# An antibody Fv against DNA polymerase subunit beta

The surface covered by this Fv centered on a helix carrying exposed hydrophobic side chains among acidic ones, and extended onto neighboring strands and loops. It belonged to DNA polymerase subunit beta from Alphaproteobacteria, possibly represented here by a single domain.

Target sequence: MALRDDLHSRREQLIAIAARHGATNLRLFGSVLRHEERPDSDVDLLIDMAEDRGFGDYLALVEELEDALSRRVDVVIERSLSPHFRPYIEAEAQPL

Starting Fv: VH: QVQLVQSGAEVKKPGASVKVSCKASGYIFAYDFIHWVRQAPGQGLEWMGRIKLGSDYIKYAPRLQDRVTMTRDTSTSTVYMELSSLRSEDTAVYYCARDDGDTAGGLAYWGQGTTVTVSS VL: DVVMTQSPLSLPVTLGQPASISCKSSQSLQRKYVPTLLNWFQQRPGQSPRRLIYEVSKRASGVPDRFSGSGSGTDFTLKISRVEAEDVGVYYCMQILQTPWTFGQGTRLEIK

Predicted starting complex, target first:
């Protein structure tokens, strides 16, 4: 099963994890979205994070996502995207 | 000004349990994390886990997860760490510590420590 | 678990001289999209630990500028430009890459 399909099949679990930490609007981007991943590739996710949550919440979110998926997960908060990368990531990213 | 005040020293026998409290004053609530770290005599620091005050999030260090329980009482801004089935090697100073909200956090503010002595 | 290895474990220093403490991690602490999360703590005799440095090189509030941190990947360094008597204590690095969060063994700084 392709990693992208596995992520989609688990999306309710991942959404629940994200909600615990104030994260919504989970979107996939990067090599997994493009079906270019290797078996050990990172998962790249773009999210919205509630403004009343701190960096501790971000770390806990990453931790729980990595536990659930048994692999490295790189999480990007959309409002923290640099202007140089924002158009490319936002144009590519797709909901789980 | 954030302050973390811990309960007093404990002397326990092997096999017993100990419950240490950590009360936060100042601004601390909802989405703040409290950690527990212990230090055996003459030894380094061991992270035991963390608990979020405003949710059911708890993460325990795997070495201790079968014996440690962390709970909270948001009405008093207090967290508790309970360690069961005590052994002599659990003799240590137990610290609570809090992340700050503005930085890539990690144990910015520490309580005064609680000495737990396990002896027969 | 990520293993943090400090050297030296004992560091006698003459007052006014520089001190340097090494911390090495068993795997890279680099993570995409976030700063490298490596902290340094000081524990004076009989006291609770105190955070000195976060994000490798940023000084915590109230920490004198004679303390500086540097490094990347797996290799990190805490430096004290001129050691003062109040600097006696044990220094720990700590990684926040993944749980369990782990500390180095500690470096005991002494005035000789």
């Amino acid at each position: 099963m392709a990693l992208r399909d596995d992520l989609h099949s688990r999306r309710e679990q991942l959404i629940a994890i994200a909600a615990r930490h104030g994260a919504t609007n989970l979107r996939l981007f990067g090599s997994v979205l493009r079906h270019e991943e290797r078996p050990d590739s990172d998962v790249d996710l773009l999210i919205d994070m509630a403004e009343d949550r701190g960096f501790g919440d971000y770390l806990a979110l990453v931790e729980e996502l990595e536990d659930a998926l048994s692999r490295r997960v790189d999480v990007v908060i959309e409002r923290s995207l640099s202007p140089h990368f924002r158009p490319y990531i936002e144009a590519e990213a797709q909901p789980l | 000004q954030v302050q973390l005040v811990q309960s007093g020293a404990e002397v326990k026998k092997p096999g017993a349990s100990v419950k240490v409290s950590c009360k936060a004053s100042g601004y601390i609530f909802a989405y703040d994390f409290i950690h527990w770290v212990r230090q055996a005599p003459g030894q380094g620091l061991e992270w035991m886990g963390r608990i979020k005050l405003g949710s059911d999030y708890i993460k325990y260090a795997p070495r201790l997860q079968d014996r440690v329980t962390m709970t909270r009482d948001t009405s008093t801004s207090t967290v508790y760490m309970e360690l069961s089935s005590l052994r002599s090697e659990d003799t240590a100073v137990y610290y609570c510590a809090r992340d700050d909200g503005d930085t890539a956090g990690g144990l910015a503010y520490w309580g005064q420590g609680t000495t737990v002595t396990v002896s027969s | 678990d990520v293993v943090m290895t400090q050297s030296p474990l004992s560091l006698p220093v003459t007052l006014g001289q520089p001190a340097s403490i090494s911390c090495k991690s068993s795997q890279s602490l680099q993570r995409k999209y976030v700063p490298t999360l490596l902290n340094w703590f000081q524990q004076r005799p009989g006291q609770s630990p105190r955070r000195l440095i976060y994000e490798v090189s940023k000084r915590a509030s109230g920490v004198p500028d004679r303390f500086s941190g540097s490094g990347s990947g797996t290799d990190f360094t805490l430096k004290i430009s001129r050691v003062e008597a109040e600097d006696v204590g044990v220094y720990y690095c700590m990684q926040i890459l993944q749980t369990p969060w782990t500390f180095g063994q500690g470096t005991r700084l002494e005035i000789k």

All structures were predicted, and every binding outcome was calculated from their interfaces rather than measured. Numbering is sequential along each chain, with binder residues marked VH or VL. Each candidate was made from, and compared with, the best design so far, called the incumbent.

## CDR-H2 and the helix

Predicted binding was essentially unchanged by VH R50H. The arginine had formed a salt bridge with target E63, whereas the shorter histidine found no stable partner, and the hydrogen bond from VH Y57 to target E63 also disappeared. That glutamate had other partners, which may have cushioned the loss. The starting Fv remained the incumbent.

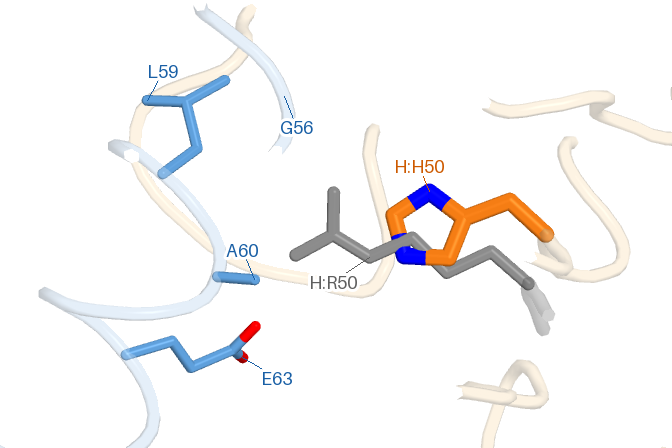
VH R50H, with the old side chain in gray, the new one in orange, and target G56, L59, A60 and E63 in blue. In every panel, a dashed line is a polar contact in that particular model; the text follows the consensus of the predictions, so the two can differ.

VH Y57Q was predicted to be neutral and was not kept. Tyrosine had rested against target H21 and A60 and hydrogen-bonded to E63. Glutamine instead hydrogen-bonded to target H21, apparently a roughly even trade.

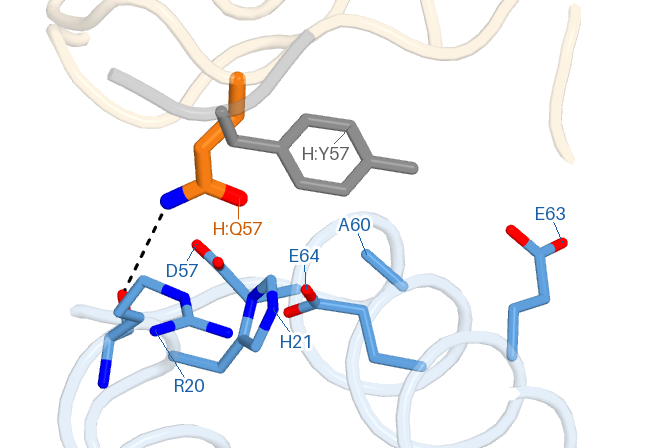
VH Y57Q beside target H21, A60, E63 and E64.

## The light-chain loops along the strands and helix

VL R31T + Y33F + L37Y was disfavored by the calculation. VL R31 had made a salt bridge with target E66 and a hydrogen bond to the V73 backbone, and threonine made neither. VL F33 kept target F29 and V76 but exchanged D74 for F85 and I89, while VL Y37 kept target F55 and exchanged L59 for Y58. VL K32 also lost its salt bridge to target D74. The missing polar interactions were a plausible cause, although this candidate could not separate the substitutions.

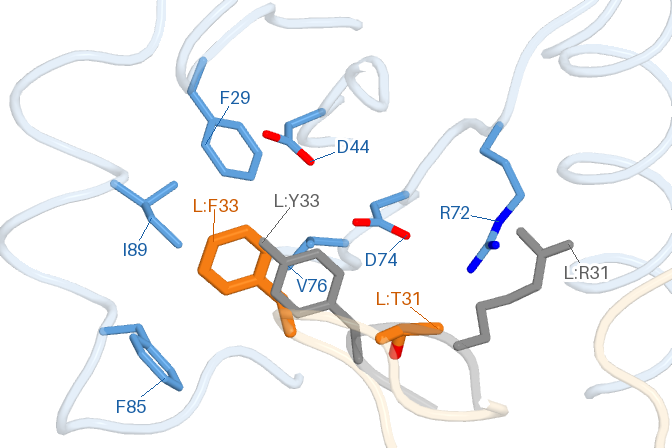
VL Y33F and R31T with target F29, R72, D74, V76, F85 and I89.

With VL T99N, predicted binding stayed about the same, so the incumbent stood. Threonine had lain against target E63 and hydrogen-bonded to it; asparagine held no lasting contact, and the salt bridge from VH K59 to that glutamate went too. Again, individual contacts with target E63 seemed dispensable.

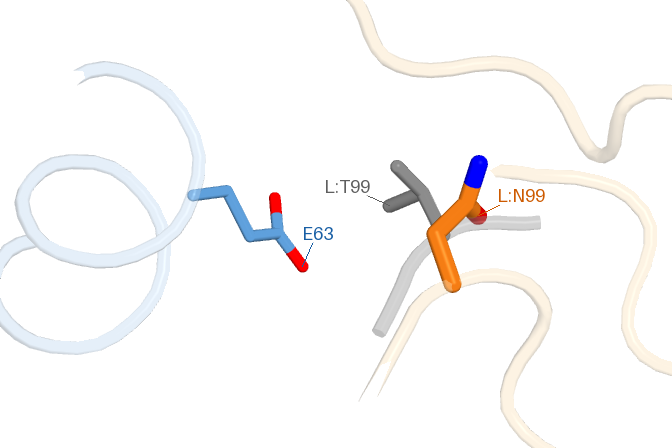
VL T99N next to target E63.

## Around the start of the helix

VH I34M + VH K52E + VL I96T improved predicted binding and became the incumbent. VH K52 had paired with target D57 while sitting near the like-charged R53. Glutamate removed that repulsion, but gave up the salt bridge and placed its own charge near target D57. VH position 34 had no consistent target contact in either form, and VL position 96 only grazed target L59 in both. Elsewhere, VL T99 gained a backbone hydrogen bond to target E63, VH K59 lost its hold on that residue, and VL W101 lost contact with target L59. The charge reversal may have helped, but no substitution could be credited alone.

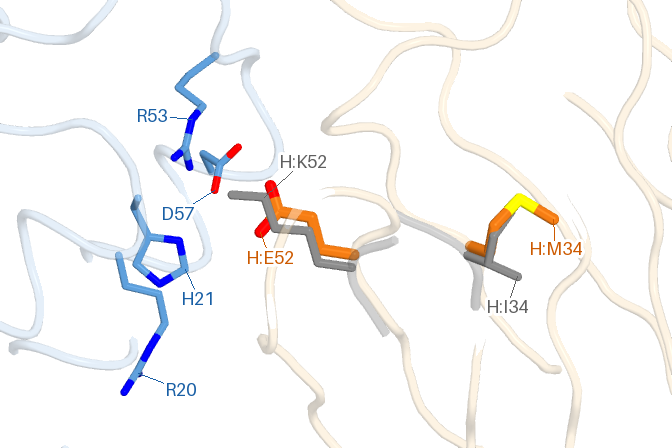
VH K52E and I34M with target R20, H21, R53 and D57.

The predicted effect of VL V56A was positive, and it was carried forward. Neither valine nor alanine at this CDR-L2 position steadily touched the target, although VL V34 picked up a contact with target F55. A smaller side chain might have let CDR-L1 settle differently, but direct contacts did not explain the gain.

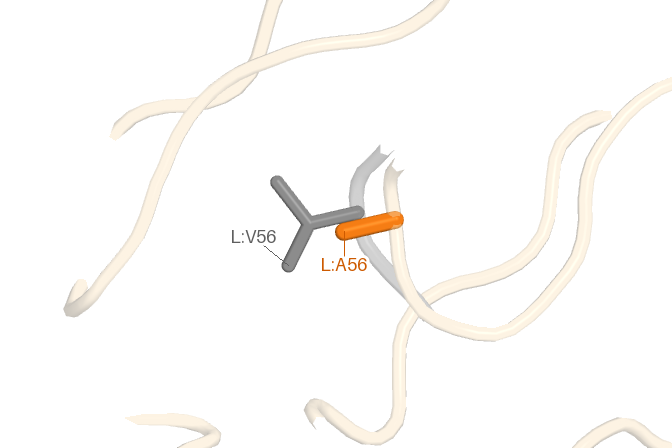
VL V56A, with no target residue near enough to be drawn.

## The hydrophobic patches and their acidic borders

VH R50N + VH K59N + VL Y33W was expected to reduce affinity and was dropped. The asparagines removed the VH R50 salt bridge to target E63 and the faint VH K59 contact with target D67. Tryptophan retained target D74 and V76 and reached L81 and I89, but VL K32 lost its salt bridge to target D74. The added hydrophobic contact may have been too little to offset the lost charge pairs.

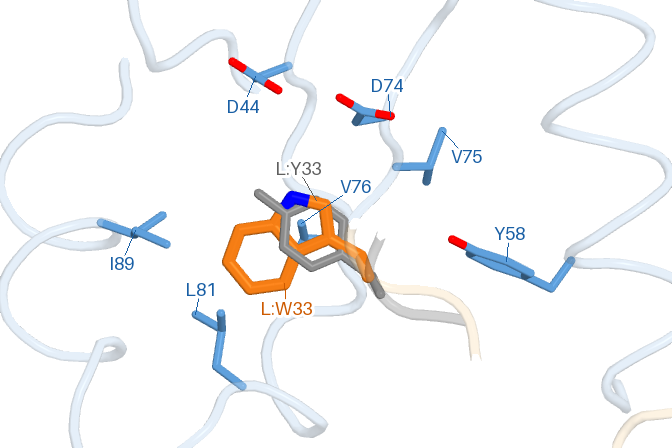
VL Y33W among target D44, D74, V76, L81 and I89.

The calculation disfavored VH A104I. Both side chains touched target F55, but with isoleucine the backbone-to-backbone hydrogen bond between VH G101 and target F55 was lost, as was the VL T99 backbone bond to target E63. The branched side chain may have displaced CDR-H3, at a cost that new CDR-H2 contacts with target E63 and E64 did not repay.

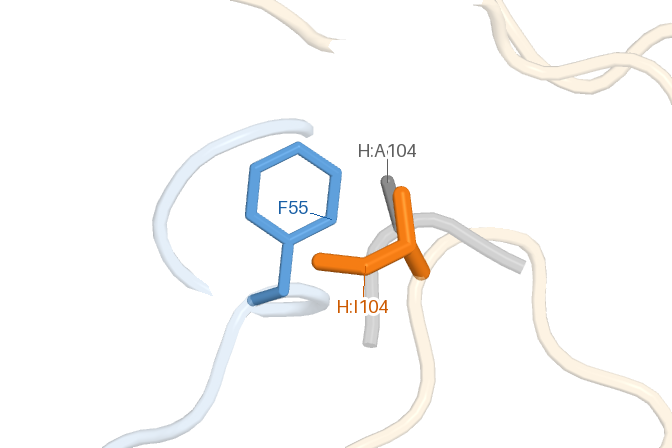
VH A104I against target F55.

VL R31M greatly reduced predicted binding. Arginine had lain against target V62, formed a salt bridge with E66 and hydrogen-bonded to the V73 backbone, whereas methionine merely brushed target Y58, V73 and D74. Methionine is long but has no charge or side-chain hydrogen-bond donor, so the guanidinium group was probably what mattered, despite the nearby positive charge of target R72.

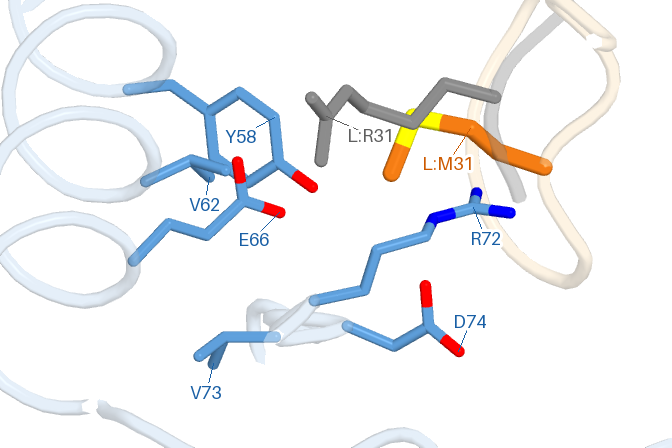
VL R31M with target Y58, V62, E66, R72, V73 and D74.

## CDR-L3 and target L59

VL T96I was predicted to be beneficial and gave the new incumbent. Restoring the starting isoleucine turned a glancing contact with target L59 into close packing, as suits a nonpolar side chain facing leucine. This suggested that the earlier combined gain had come from one or both VH substitutions.

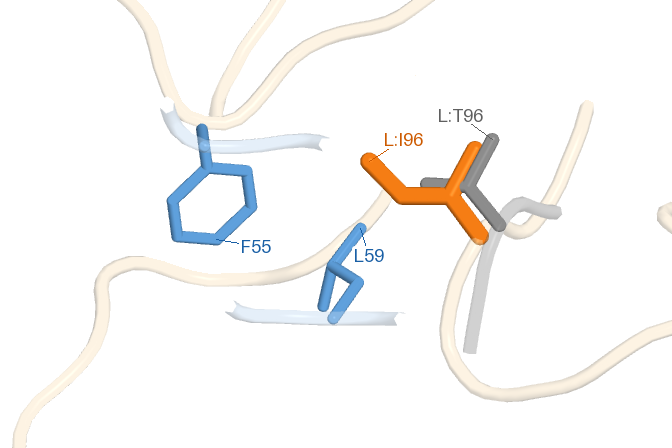
VL T96I near target F55 and L59.

For VL I96L, the predicted effect was negative. Leucine scarcely reached target L59, against which isoleucine had fitted. Since the two are isomers, the position of the branch seemed to matter beyond hydrophobicity alone.

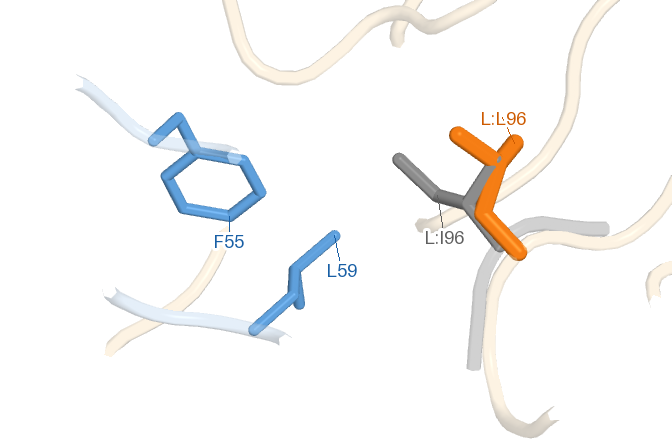
VL I96L near target F55 and L59.

## CDR-L1 and the strands

VL R31L was predicted to be deleterious. The salt bridge to target E66 and the hydrogen bond to the V73 backbone vanished, leaving only a marginal contact with target R72. Like methionine, leucine apparently offered nothing to replace arginine's polar interactions.

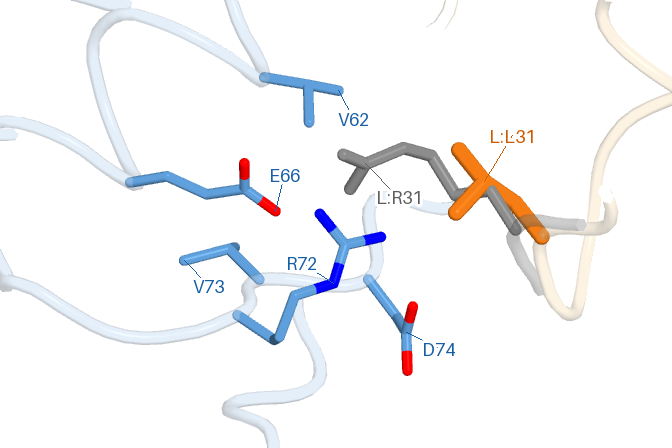
VL R31L with target V62, E66, R72, V73 and D74.

Predicted binding fell with VH Y57Q + VL Y33E + VL T99H. Glutamine again hydrogen-bonded to target H21, and histidine kept a hydrogen bond to target E63 but lost the backbone one. VL E33 stayed on target V76 but left F29 and D74 for contact with L81 and hydrogen bonds to S82. A salt bridge between VH E52 and target R53, present in the incumbent, also disappeared. VH Y57Q had been neutral in an earlier background, so replacing a ring with an acid near target D74 was a reasonable suspect, though never tested alone.

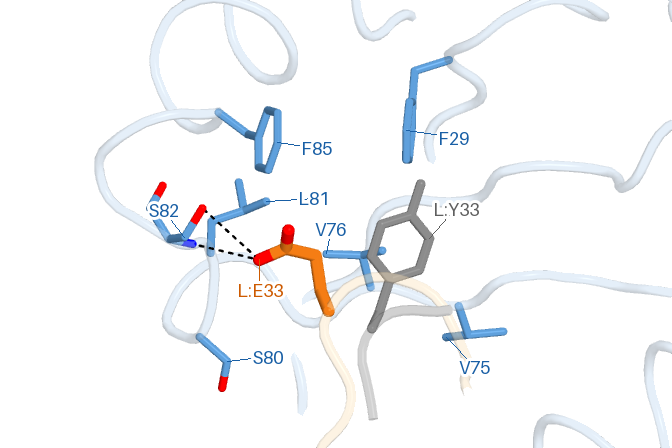
VL Y33E with target F29, V76, L81 and S82.

## The helix face around target F55

VH A104F left predicted binding about unchanged and was not adopted. Phenylalanine extended the contact from target F55 to Y58 and L59, but VL V34 and VL L37 both lost target F55, and VL R31 lost its bond to the target V73 backbone. The gains and losses seemed to cancel. Isoleucine here had reached no additional residues, perhaps explaining why it fared worse.

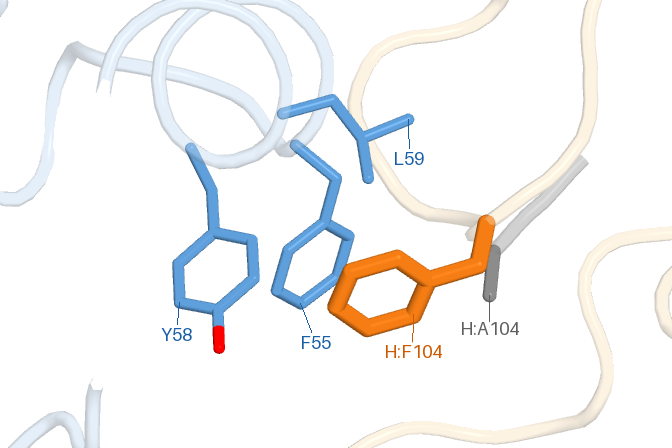
VH A104F against target F55, Y58 and L59.

VL L37M was expected to reduce affinity, and the incumbent was retained. Leucine had nestled against target F55, while methionine shifted to L59. VL T99 also lost its backbone hydrogen bond to target E63, although VH Y57 and VH K59 gained contacts there. Covering target F55 may have been worth more than those additions.

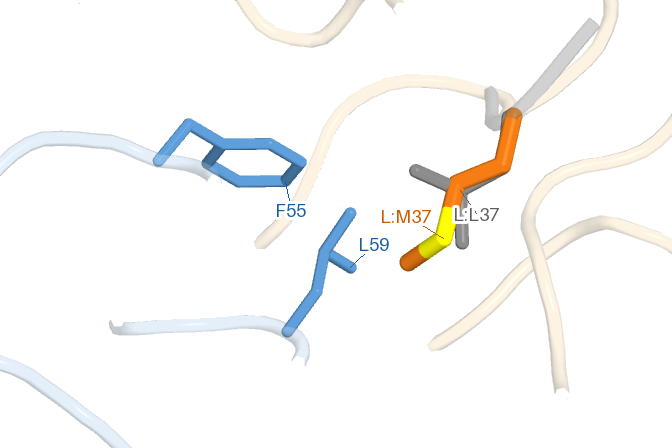
VL L37M beside target F55 and L59.

## The whole interface

The best design carried VH I34M + VH K52E + VL V56A. Its predicted binding was far better than that of the starting Fv, and its interface was modelled with confidence.

Final Fv: VH: QVQLVQSGAEVKKPGASVKVSCKASGYIFAYDFMHWVRQAPGQGLEWMGRIELGSDYIKYAPRLQDRVTMTRDTSTSTVYMELSSLRSEDTAVYYCARDDGDTAGGLAYWGQGTTVTVSS VL: DVVMTQSPLSLPVTLGQPASISCKSSQSLQRKYVPTLLNWFQQRPGQSPRRLIYEASKRASGVPDRFSGSGSGTDFTLKISRVEAEDVGVYYCMQILQTPWTFGQGTRLEIK

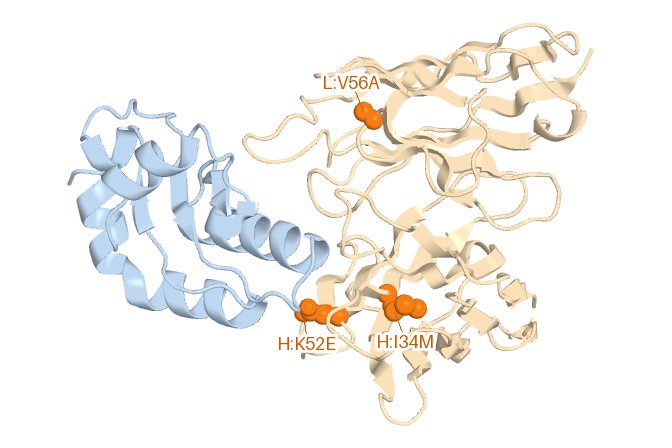
The final complex, with the target in pale blue, the binder in pale orange, and the side chains that differ from the start as orange spheres.

The predictions most clearly favored arginine at VL 31, linking target E66 to the V73 backbone. Next to it, the best design had VL K32 against target D42, D44 and D74, and aromatic VL Y33 over target F29 and V76, though neither was varied alone. On the helix, the calculation preferred closely fitted nonpolar side chains: isoleucine at VL 96 for target L59, and leucine at VL 37 for target F55. Alanine sufficed at VH 104, leaving the VH G101 backbone bond to target F55 intact.

Glutamate at VH 52, facing target R53, was favored in combination with methionine at VH 34, and alanine was favored over valine at VL 56. Single substitutions at VH 50, VH 57 and VL 99, around target E63, were tolerated without predicted benefit. The predictions argued against hydrophobic replacements for VL R31, isoleucine at VH 104, reshaped side chains at VL 37 or VL 96, and combinations that stripped several charge pairs from this acidic surface.